The starting design was a 66-residue minibinder of three helices, set against a glutathione S-transferase family protein from Pseudomonadota.

Target sequence: MKLYTYPDAPSPRRVQLFLAEKGLDIPRQTIDLRAGEHLRPEFAAINPALTVPALVLDDGTCLVEPIAICDYLEQVHPEPALFGRSPLERAMVLERNHWIETNGLLAVMEGFRNRSKAMSDRALTGPRRVSQIPELAERGVQRYGWFLEDLDRRLADSDYVAGDRFSLADITAWVTLEFAAWGIRTNLPETLTSLQRWHRQLASRPAFARRD

Starting binder sequence: MKKLTPEERKDFEEAYEEIKEYYEKYAKWQKFDSKEEIEEDKREHLKLWAWYDLGLTDEEVDELMK

The predicted pose of the binder on its target:
């Protein structure tokens, strides 16, 4: 199998952190999003959605959604478990991951894609050219602020986002915060002490080292 | 090569200070192999923001940093 990726973009970053936490080293190829390599015919032949990440299996199957890629990898390599160790733990991880995607990551994406100069005709991912809507950028930043407060409250009573164990939901939250820092210039508020504690704990993990 | 307006230049300087603060306060807990890697990571962070927000290439950012 082979992973087409771009290390600094949020979606492929989720898969790369998942692989690092699993201790998996699979072949990968960087697709330079800033150079527009994902928009070229060569990449369209691999993934018509024109997105990264893209996991291509040995039989030619192409998986494109980060949650689907991570779930496939979890099923093939169950340890260490990142989707929980029981049906209930799995449900909690999936519930929390979805909450983060819809209330955190999507909010940052709206803030970024509807304001970023480089995204002026690419307000949505994929092959379609779409004009920006400035009011969505404003709402996205506001929603992200609420997300941070809500995440901090959840972490006051839990070591990790989905419970007592590190999971995929922590990866999604981490990547959301990482993306917000450069994409909408919003760092963690110092007053959100549980979020600050959690962020420090994740930052110290070997898989979260900033190198290759 | 793009020339920044005075407001864009101010915004660039402010973004760089925010990035330095990020590394001082938050990224210091992350494992880096060397101090050189920390500085490289700061530069990559600045280049990501500058490309998406100001339309600057990596080379243009490097020139501004001289």
């Amino acid at each position: 199998m082979k992973l087409y990726t771009y290390p600094d973009a949020p979606s492929p970053r989720r898969v790369q952190l998942f692989l690092a936490e699993k201790g998996l080293d699979i072949p990968r190829q960087t697709i330079d999003l800033r150079a527009g390599e994902h928009l070229r015919p060569e990449f369209a032949a691999i993934n018509p959605a024109l997105t990264v990440p893209a996991l291509v299996l040995d039989d030619g199957t192409c998986l494109v959604e980060p949650i689907a890629i991570c779930d496939y990898l979890e099923q093939v390599h169950p340890e260490p478990a990142l989707f929980g160790r029981s049906p209930l733990e799995r449900a909690m991880v999936l519930e929390r991951n979805h909450w983060i995607e819809t209330n955190g990551l999507l909010a940052v994406m709206e803030g970024f894609r509807n304001r970023s100069k480089a995204m002026s005709d690419r307000a949505l991912t994929g092959p379609r050219r779409v004009s920006q809507i400035p009011e969505l950028a404003e709402r996205g930043v506001q929603r992200y602020g609420w997300f941070l407060e809500d995440l901090d409250r959840r972490l006051a009573d839990s070591d990790y986002v989905a419970g007592d164990r590190f999971s995929l939901a922590d990866i999604t939250a981490w990547v959301t915060l990482e993306f917000a820092a450069w994409g909408i210039r919003t760092n963690l508020p110092e007053t959100l002490t549980s979020l600050q504690r959690w962020h420090r704990q994740l930052a110290s993990r070997p898989a979260f080292a900033r190198r290759d | 090569m793009k020339k920044l307006t005075p407001e864009e230049r101010k915004d660039f300087e402010e973004a760089y200070e925010e990035i330095k603060e990020y590394y001082e306060k938050y990224a210091k807990w992350q494992k880096f192999d060397s101090k050189e890697e920390i500085e490289e990571d700061k530069r990559e962070h600045l280049k990501l923001w500058a490309w998406y927000d100001l339309g600057l290439t990596d080379e243009e950012v490097d020139e501004l940093m001289k």

All structures, and all verdicts on whether a mutation helped or harmed binding, were computed rather than measured.

The binder's first helix ran past target Arg185, Asn187 and Arg200, with binder Asp11 and Glu18 forming salt bridges to the first of these. The following loop lay near target Trp174, Ala203 and Arg210. The second helix brought His45, Leu48 and Tyr52 against target Trp182, while Asp58 in the third paired with target Arg34. Each mutant was made from, and compared with, the best binder so far, termed the parent.

## K31L+H45Q

The calculation disfavored K31L+H45Q. In the parent, loop residue Lys31 had only grazed the target, whereas His45 had rested on target Trp182. The mutant could not be placed reliably, so its contacts were unknown, and neither mutation could be blamed individually.

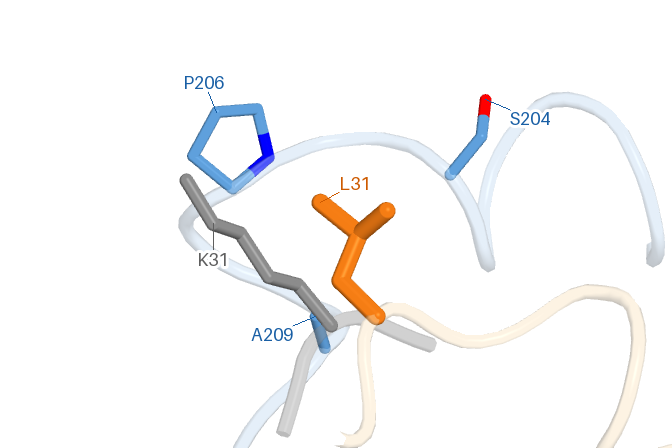
K31L is shown near target Ser204, Pro206 and Ala209, with the old side chain gray, the new one orange and target residues blue. Only one of the repeated predictions is pictured each time, with dashes for its possible hydrogen bonds; the text goes by what most predictions agree on, which may be fewer bonds.

## L48T

L48T was predicted to weaken binding greatly. Leu48, in the second helix, had lain against target Asp8 and Trp182. No dependable pose emerged for the mutant, but the shorter, more polar threonine probably covered the tryptophan less well, and its branching near the backbone is poorly suited to a helix.

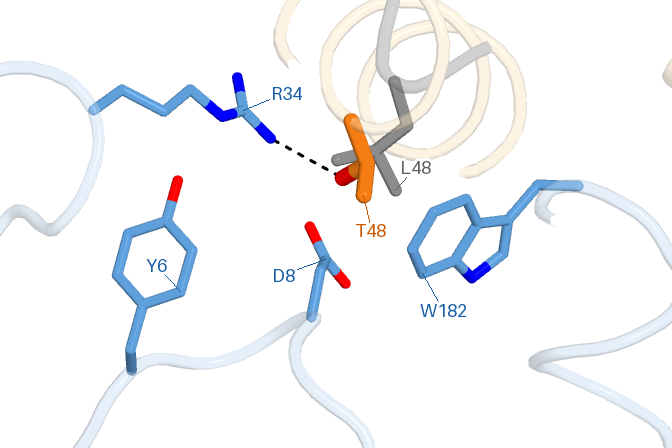
L48T is shown with target Tyr6, Asp8, Arg34 and Trp182.

## K31P

K31P ranked lower than the parent. Lys31 had made only glancing contact with target Ala203, Ala209 and Arg210, and the mutant's placement was uncertain, so contacts offered little explanation. Proline restricts the backbone and may have distorted the loop.

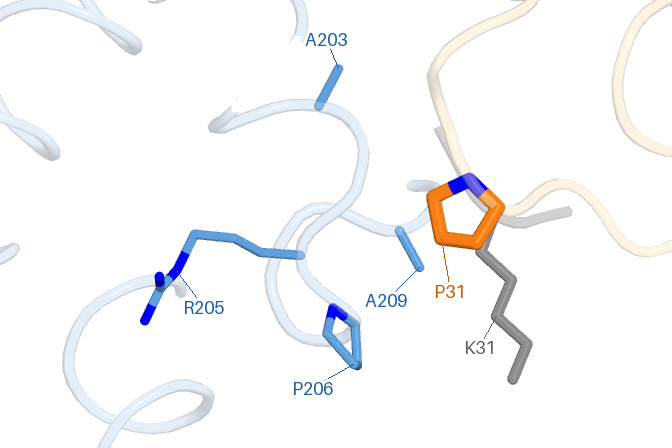
K31P is shown with target Ala203, Arg205, Pro206 and Ala209.

## Y26L

Y26L was predicted to stabilize the complex substantially, and this mutant became the parent. Tyr26, in the first helix, had touched target Asn187, Leu188 and Gln196 and hydrogen-bonded to the Leu188 backbone. Leucine instead met target Trp174 and His199, and binder Tyr22 also gained contact with His199. Binder Lys25 exchanged packing against target Glu190 for a hydrogen bond to Gln196, while binder Gln30 left Trp174. A smaller nonpolar side chain apparently let the helix settle better against this aromatic patch, outweighing the lost hydrogen bond.

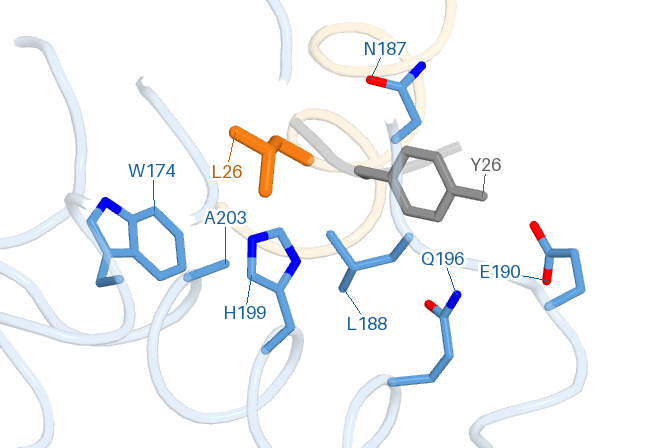
Y26L is shown amid target Trp174, Asn187, Leu188, Gln196 and His199.

## L48V

The L48V mutant was expected to be a weaker binder than its new parent. Valine kept leucine's contacts with target Asp8 and Trp182 but no longer reached Tyr6. Since valine resembles threonine in shape but is nonpolar, the two results suggested that hydrophobicity alone was insufficient, and that length or helix preference also mattered.

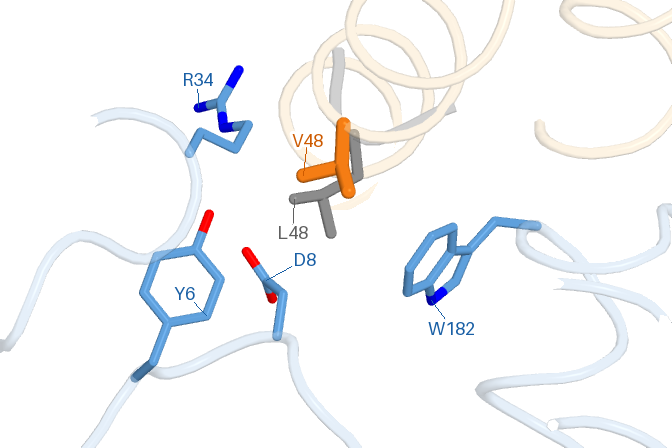
L48V is shown with target Tyr6, Asp8, Arg34 and Trp182.

## E37Q

E37Q was favored by the calculation and was carried forward. Glu37, in the second helix, had had no persistent target contact, and glutamine merely brushed target Arg211, although binder Trp51 gained contact with target Ala118. These small changes did not clearly explain the result. Removing a charge from an acidic stretch of the binder may have eased internal repulsion.

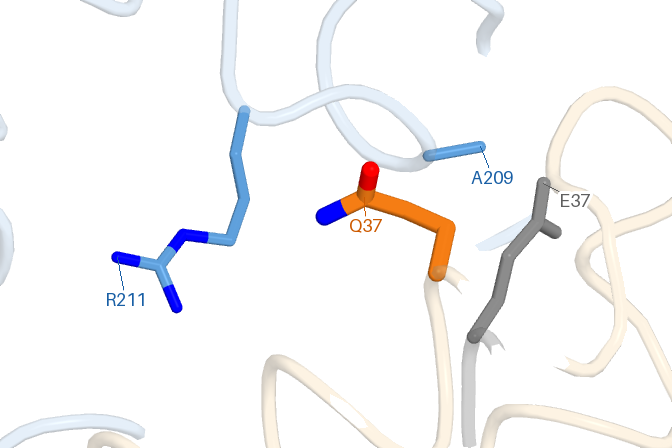
E37Q is shown with target Ala209 and Arg211.

## Y23W+Y52L

Together, Y23W+Y52L were predicted to destabilize the complex. In the first helix, Trp23 lay against target Glu178 and Ala181, where tyrosine had scarcely reached Glu178. Leu52, however, lost tyrosine's contacts with target Arg34 and Met119 and its backbone hydrogen bond to Lys117. Binder His45 also parted from target Asp8 and Glu178. Losses along the second helix may have outweighed the added packing, though neither mutation was tested alone.

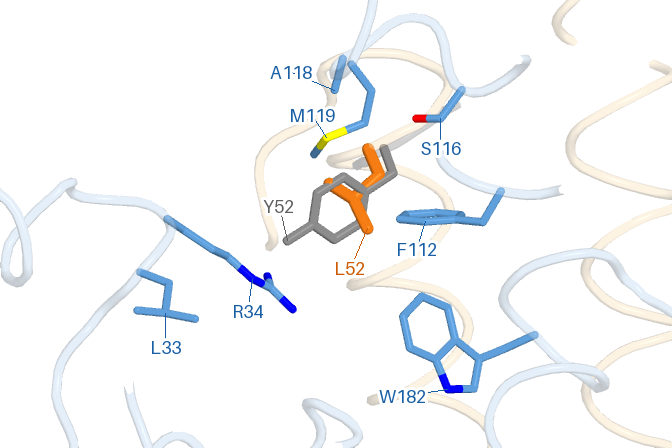
Y52L is shown with target Arg34, Phe112, Ala118, Met119 and Trp182.

## W29N+H45D

W29N+H45D ranked far lower than the parent. Binder Trp29 had leaned on target Arg200, while His45 had hydrogen-bonded to target Asp8 and touched Glu178 and Trp182. The mutant gave no trustworthy pose. Plausibly, aspartate was repelled by the two acidic target residues and asparagine offered the arginine too little surface, but their effects could not be separated.

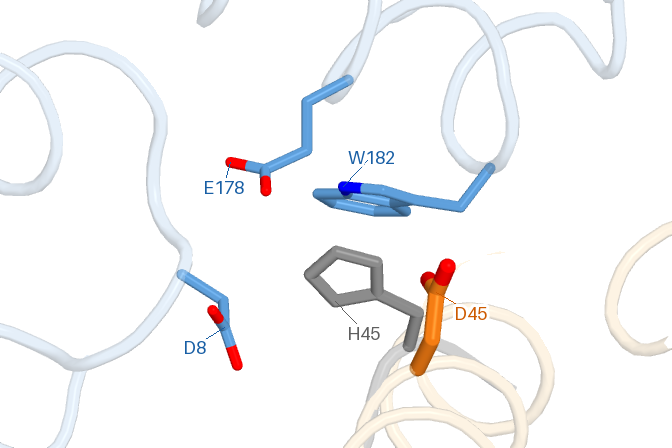
H45D is shown with target Asp8, Glu178 and Trp182, with the mutant laid onto the parent's pose.

## Q30Y+D33A

Q30Y+D33A was predicted to strengthen binding, and both loop mutations joined Y26L and E37Q in the parent. Gln30 had touched target Ala203 and Ala209 and hydrogen-bonded to the Phe208 backbone. Tyrosine kept only Ala203 of these but added target Trp174, as binder Leu26 shifted from that tryptophan to target Arg200 and Ala203. Ala33 touched target Ala209 as aspartate had. Aromatic packing, removal of a charge beside a nonpolar residue, or both could have accounted for the gain.

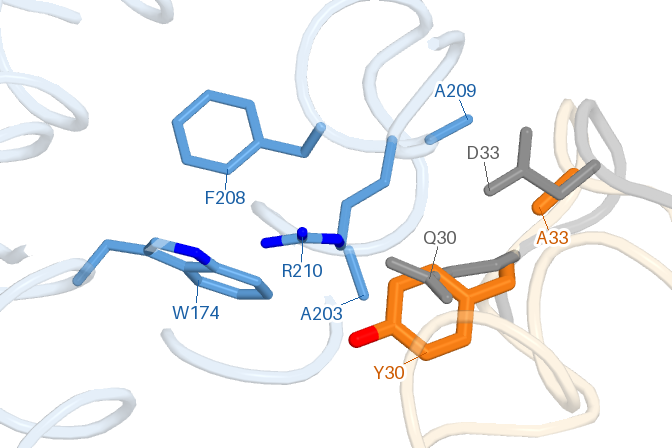
Q30Y+D33A is shown with target Trp174, Ala203, Phe208 and Ala209.

## Y22E+L48H

The calculation disfavored Y22E+L48H. Binder Tyr22 had spanned target Glu178, Ala181, Asn187 and His199, hydrogen-bonding to the last, whereas glutamate retained only Asn187. Binder Ala15 and Glu18 also lost their packing against target Arg185. His48 preserved leucine's contacts and added a hydrogen bond to target Tyr6. The pattern suggested a loosened first helix, although a cost of burying the polar histidine could not be excluded.

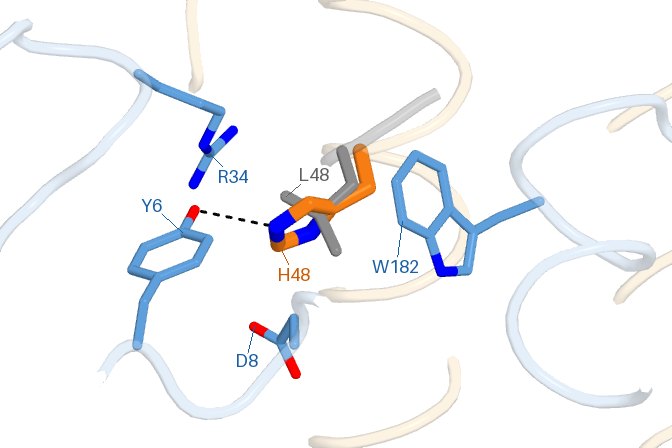
L48H is shown with target Tyr6, Asp8, Arg34 and Trp182.

## L26H+Q37Y

With L26H+Q37Y, the design was expected to be a much weaker binder. His26 kept target His199 but lost leucine's contacts with Arg200 and Ala203, and binder Ile19 lost target Trp182. Tyr37 lay against target Ala209, Arg210 and Arg211, a stretch that glutamine had only skimmed. Either a polar residue suited position 26 poorly or the added tyrosine disturbed the fit, or perhaps both.

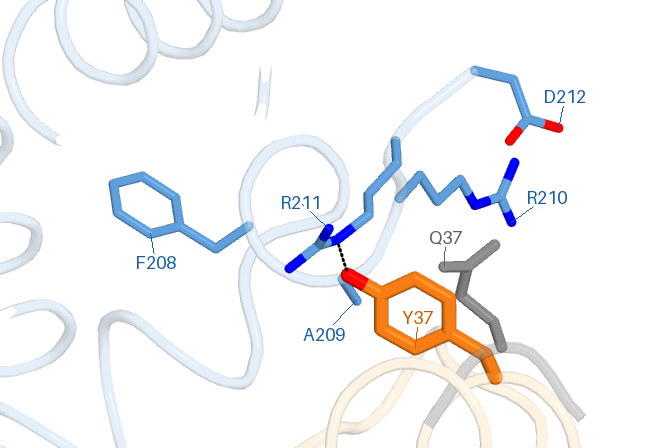
Q37Y is shown with target Ala209, Arg210 and Arg211.

## L26Y

The reversion L26Y ranked lower than the parent. Tyrosine kept target His199 and Arg200 and hydrogen-bonded to Gln196, but lost Ala203, while binder Tyr22 lost its packing against target Glu178 and His199. Leucine was thus preferred in two backgrounds, probably because the bulkier ring kept the neighboring Tyr22 from seating fully.

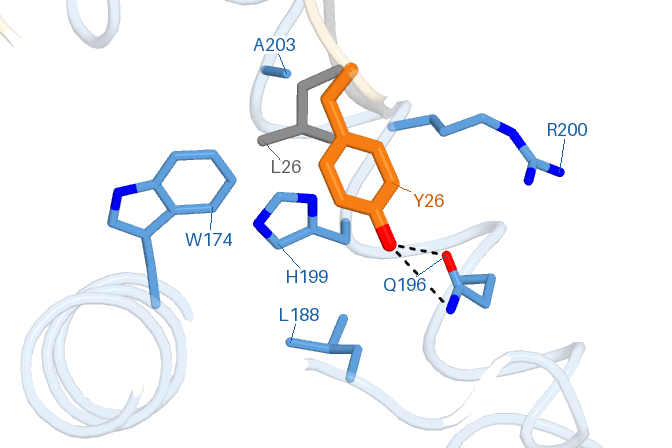
L26Y is shown with target Gln196, His199, Arg200 and Ala203.

## K47H

K47H was predicted to weaken binding. At this second-helix position, lysine and histidine alike made only marginal contact with target Arg34, leaving no local explanation. Farther away, binder Tyr22 lost target Glu178 and binder Leu26 lost target Arg200 and Ala203, which hinted at an indirect effect on the pose.

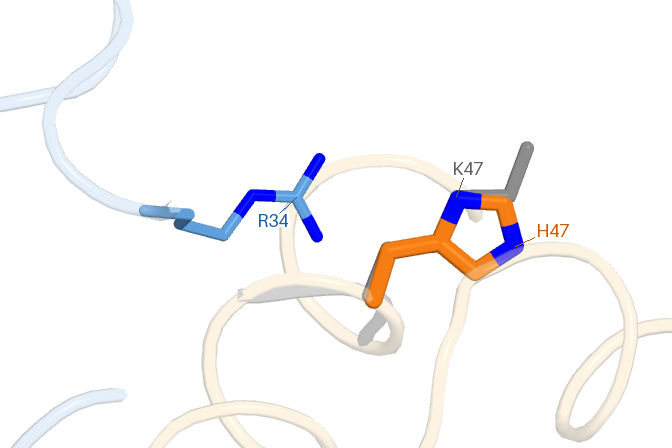
K47H is shown with target Arg34.

## Y52M

Y52M was disfavored by the calculation. Methionine preserved the backbone hydrogen bonds to target Ser116, Lys117 and Ala118 and the packing against Phe112, Ala118 and Met119, but lost Arg34 and Trp182. Leucine had also lost Arg34, suggesting that tyrosine's broad ring bridged this site better than either aliphatic side chain.

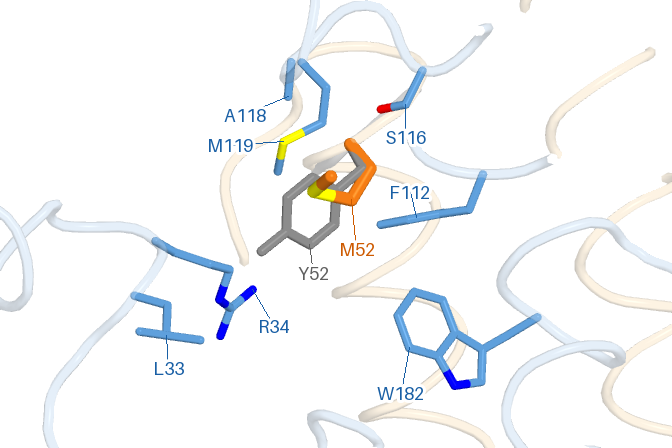
Y52M is shown with target Arg34, Phe112, Ala118, Met119 and Trp182.

## Y30I+K31H

Y30I+K31H was predicted to destabilize the complex severely. Ile30 kept target Ala203 but lost Trp174, and His31 only grazed target Ser204, against which lysine had rested. Binder Leu26 moved from target Arg200 and Ala203 back to Trp174. The loop appeared to have lost its hold, though the share of each mutation was unresolved.

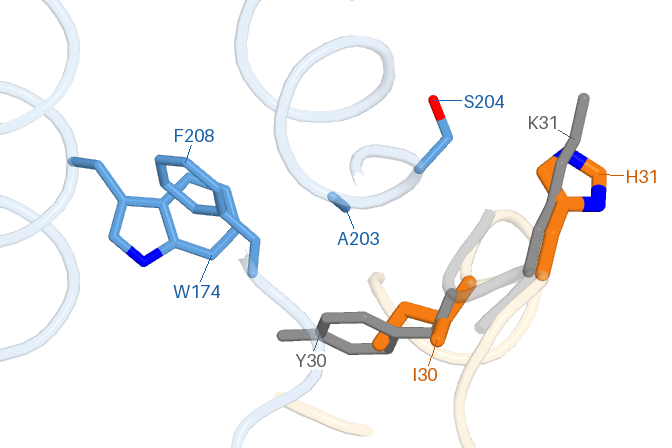
Y30I+K31H is shown with target Trp174, Ala203, Ser204 and Phe208.

## The resulting design and its interface

The best design carried Y26L+Q30Y+D33A+E37Q and ranked far higher than the start, with a confidently predicted interface.

Final binder sequence: MKKLTPEERKDFEEAYEEIKEYYEKLAKWYKFASKEQIEEDKREHLKLWAWYDLGLTDEEVDELMK

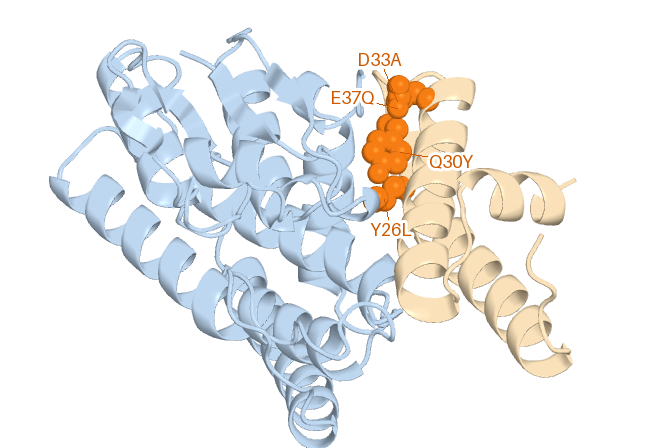
The whole final complex is shown with the target pale blue, the binder pale orange and side chains that differ from the start as orange spheres.

The predictions favored a binder that covered two aromatic regions of the target. Around target Trp182, they preferred leucine at binder position 48 and tyrosine at 52, with His45 alongside. Around target Trp174 and His199, they preferred a medium-sized nonpolar leucine at binder position 26, flanked by the aromatic Tyr22, Trp29 and Tyr30. Support for these three and for His45 came only from paired mutations. Neutral glutamine was favored over glutamate at position 37, and salt bridges to target Arg34, Arg185 and Glu190 completed the modelled interface, although none was tested directly.

The calculations disfavored short, branched residues at binder position 48, aliphatic replacements at 52, tyrosine at 26, proline at 31 and histidine at 47. Less directly, they argued against acidic residues at 22 and 45, near target Glu178. Overall, they tended to favor well-fitted nonpolar and aromatic packing over an extra hydrogen bond.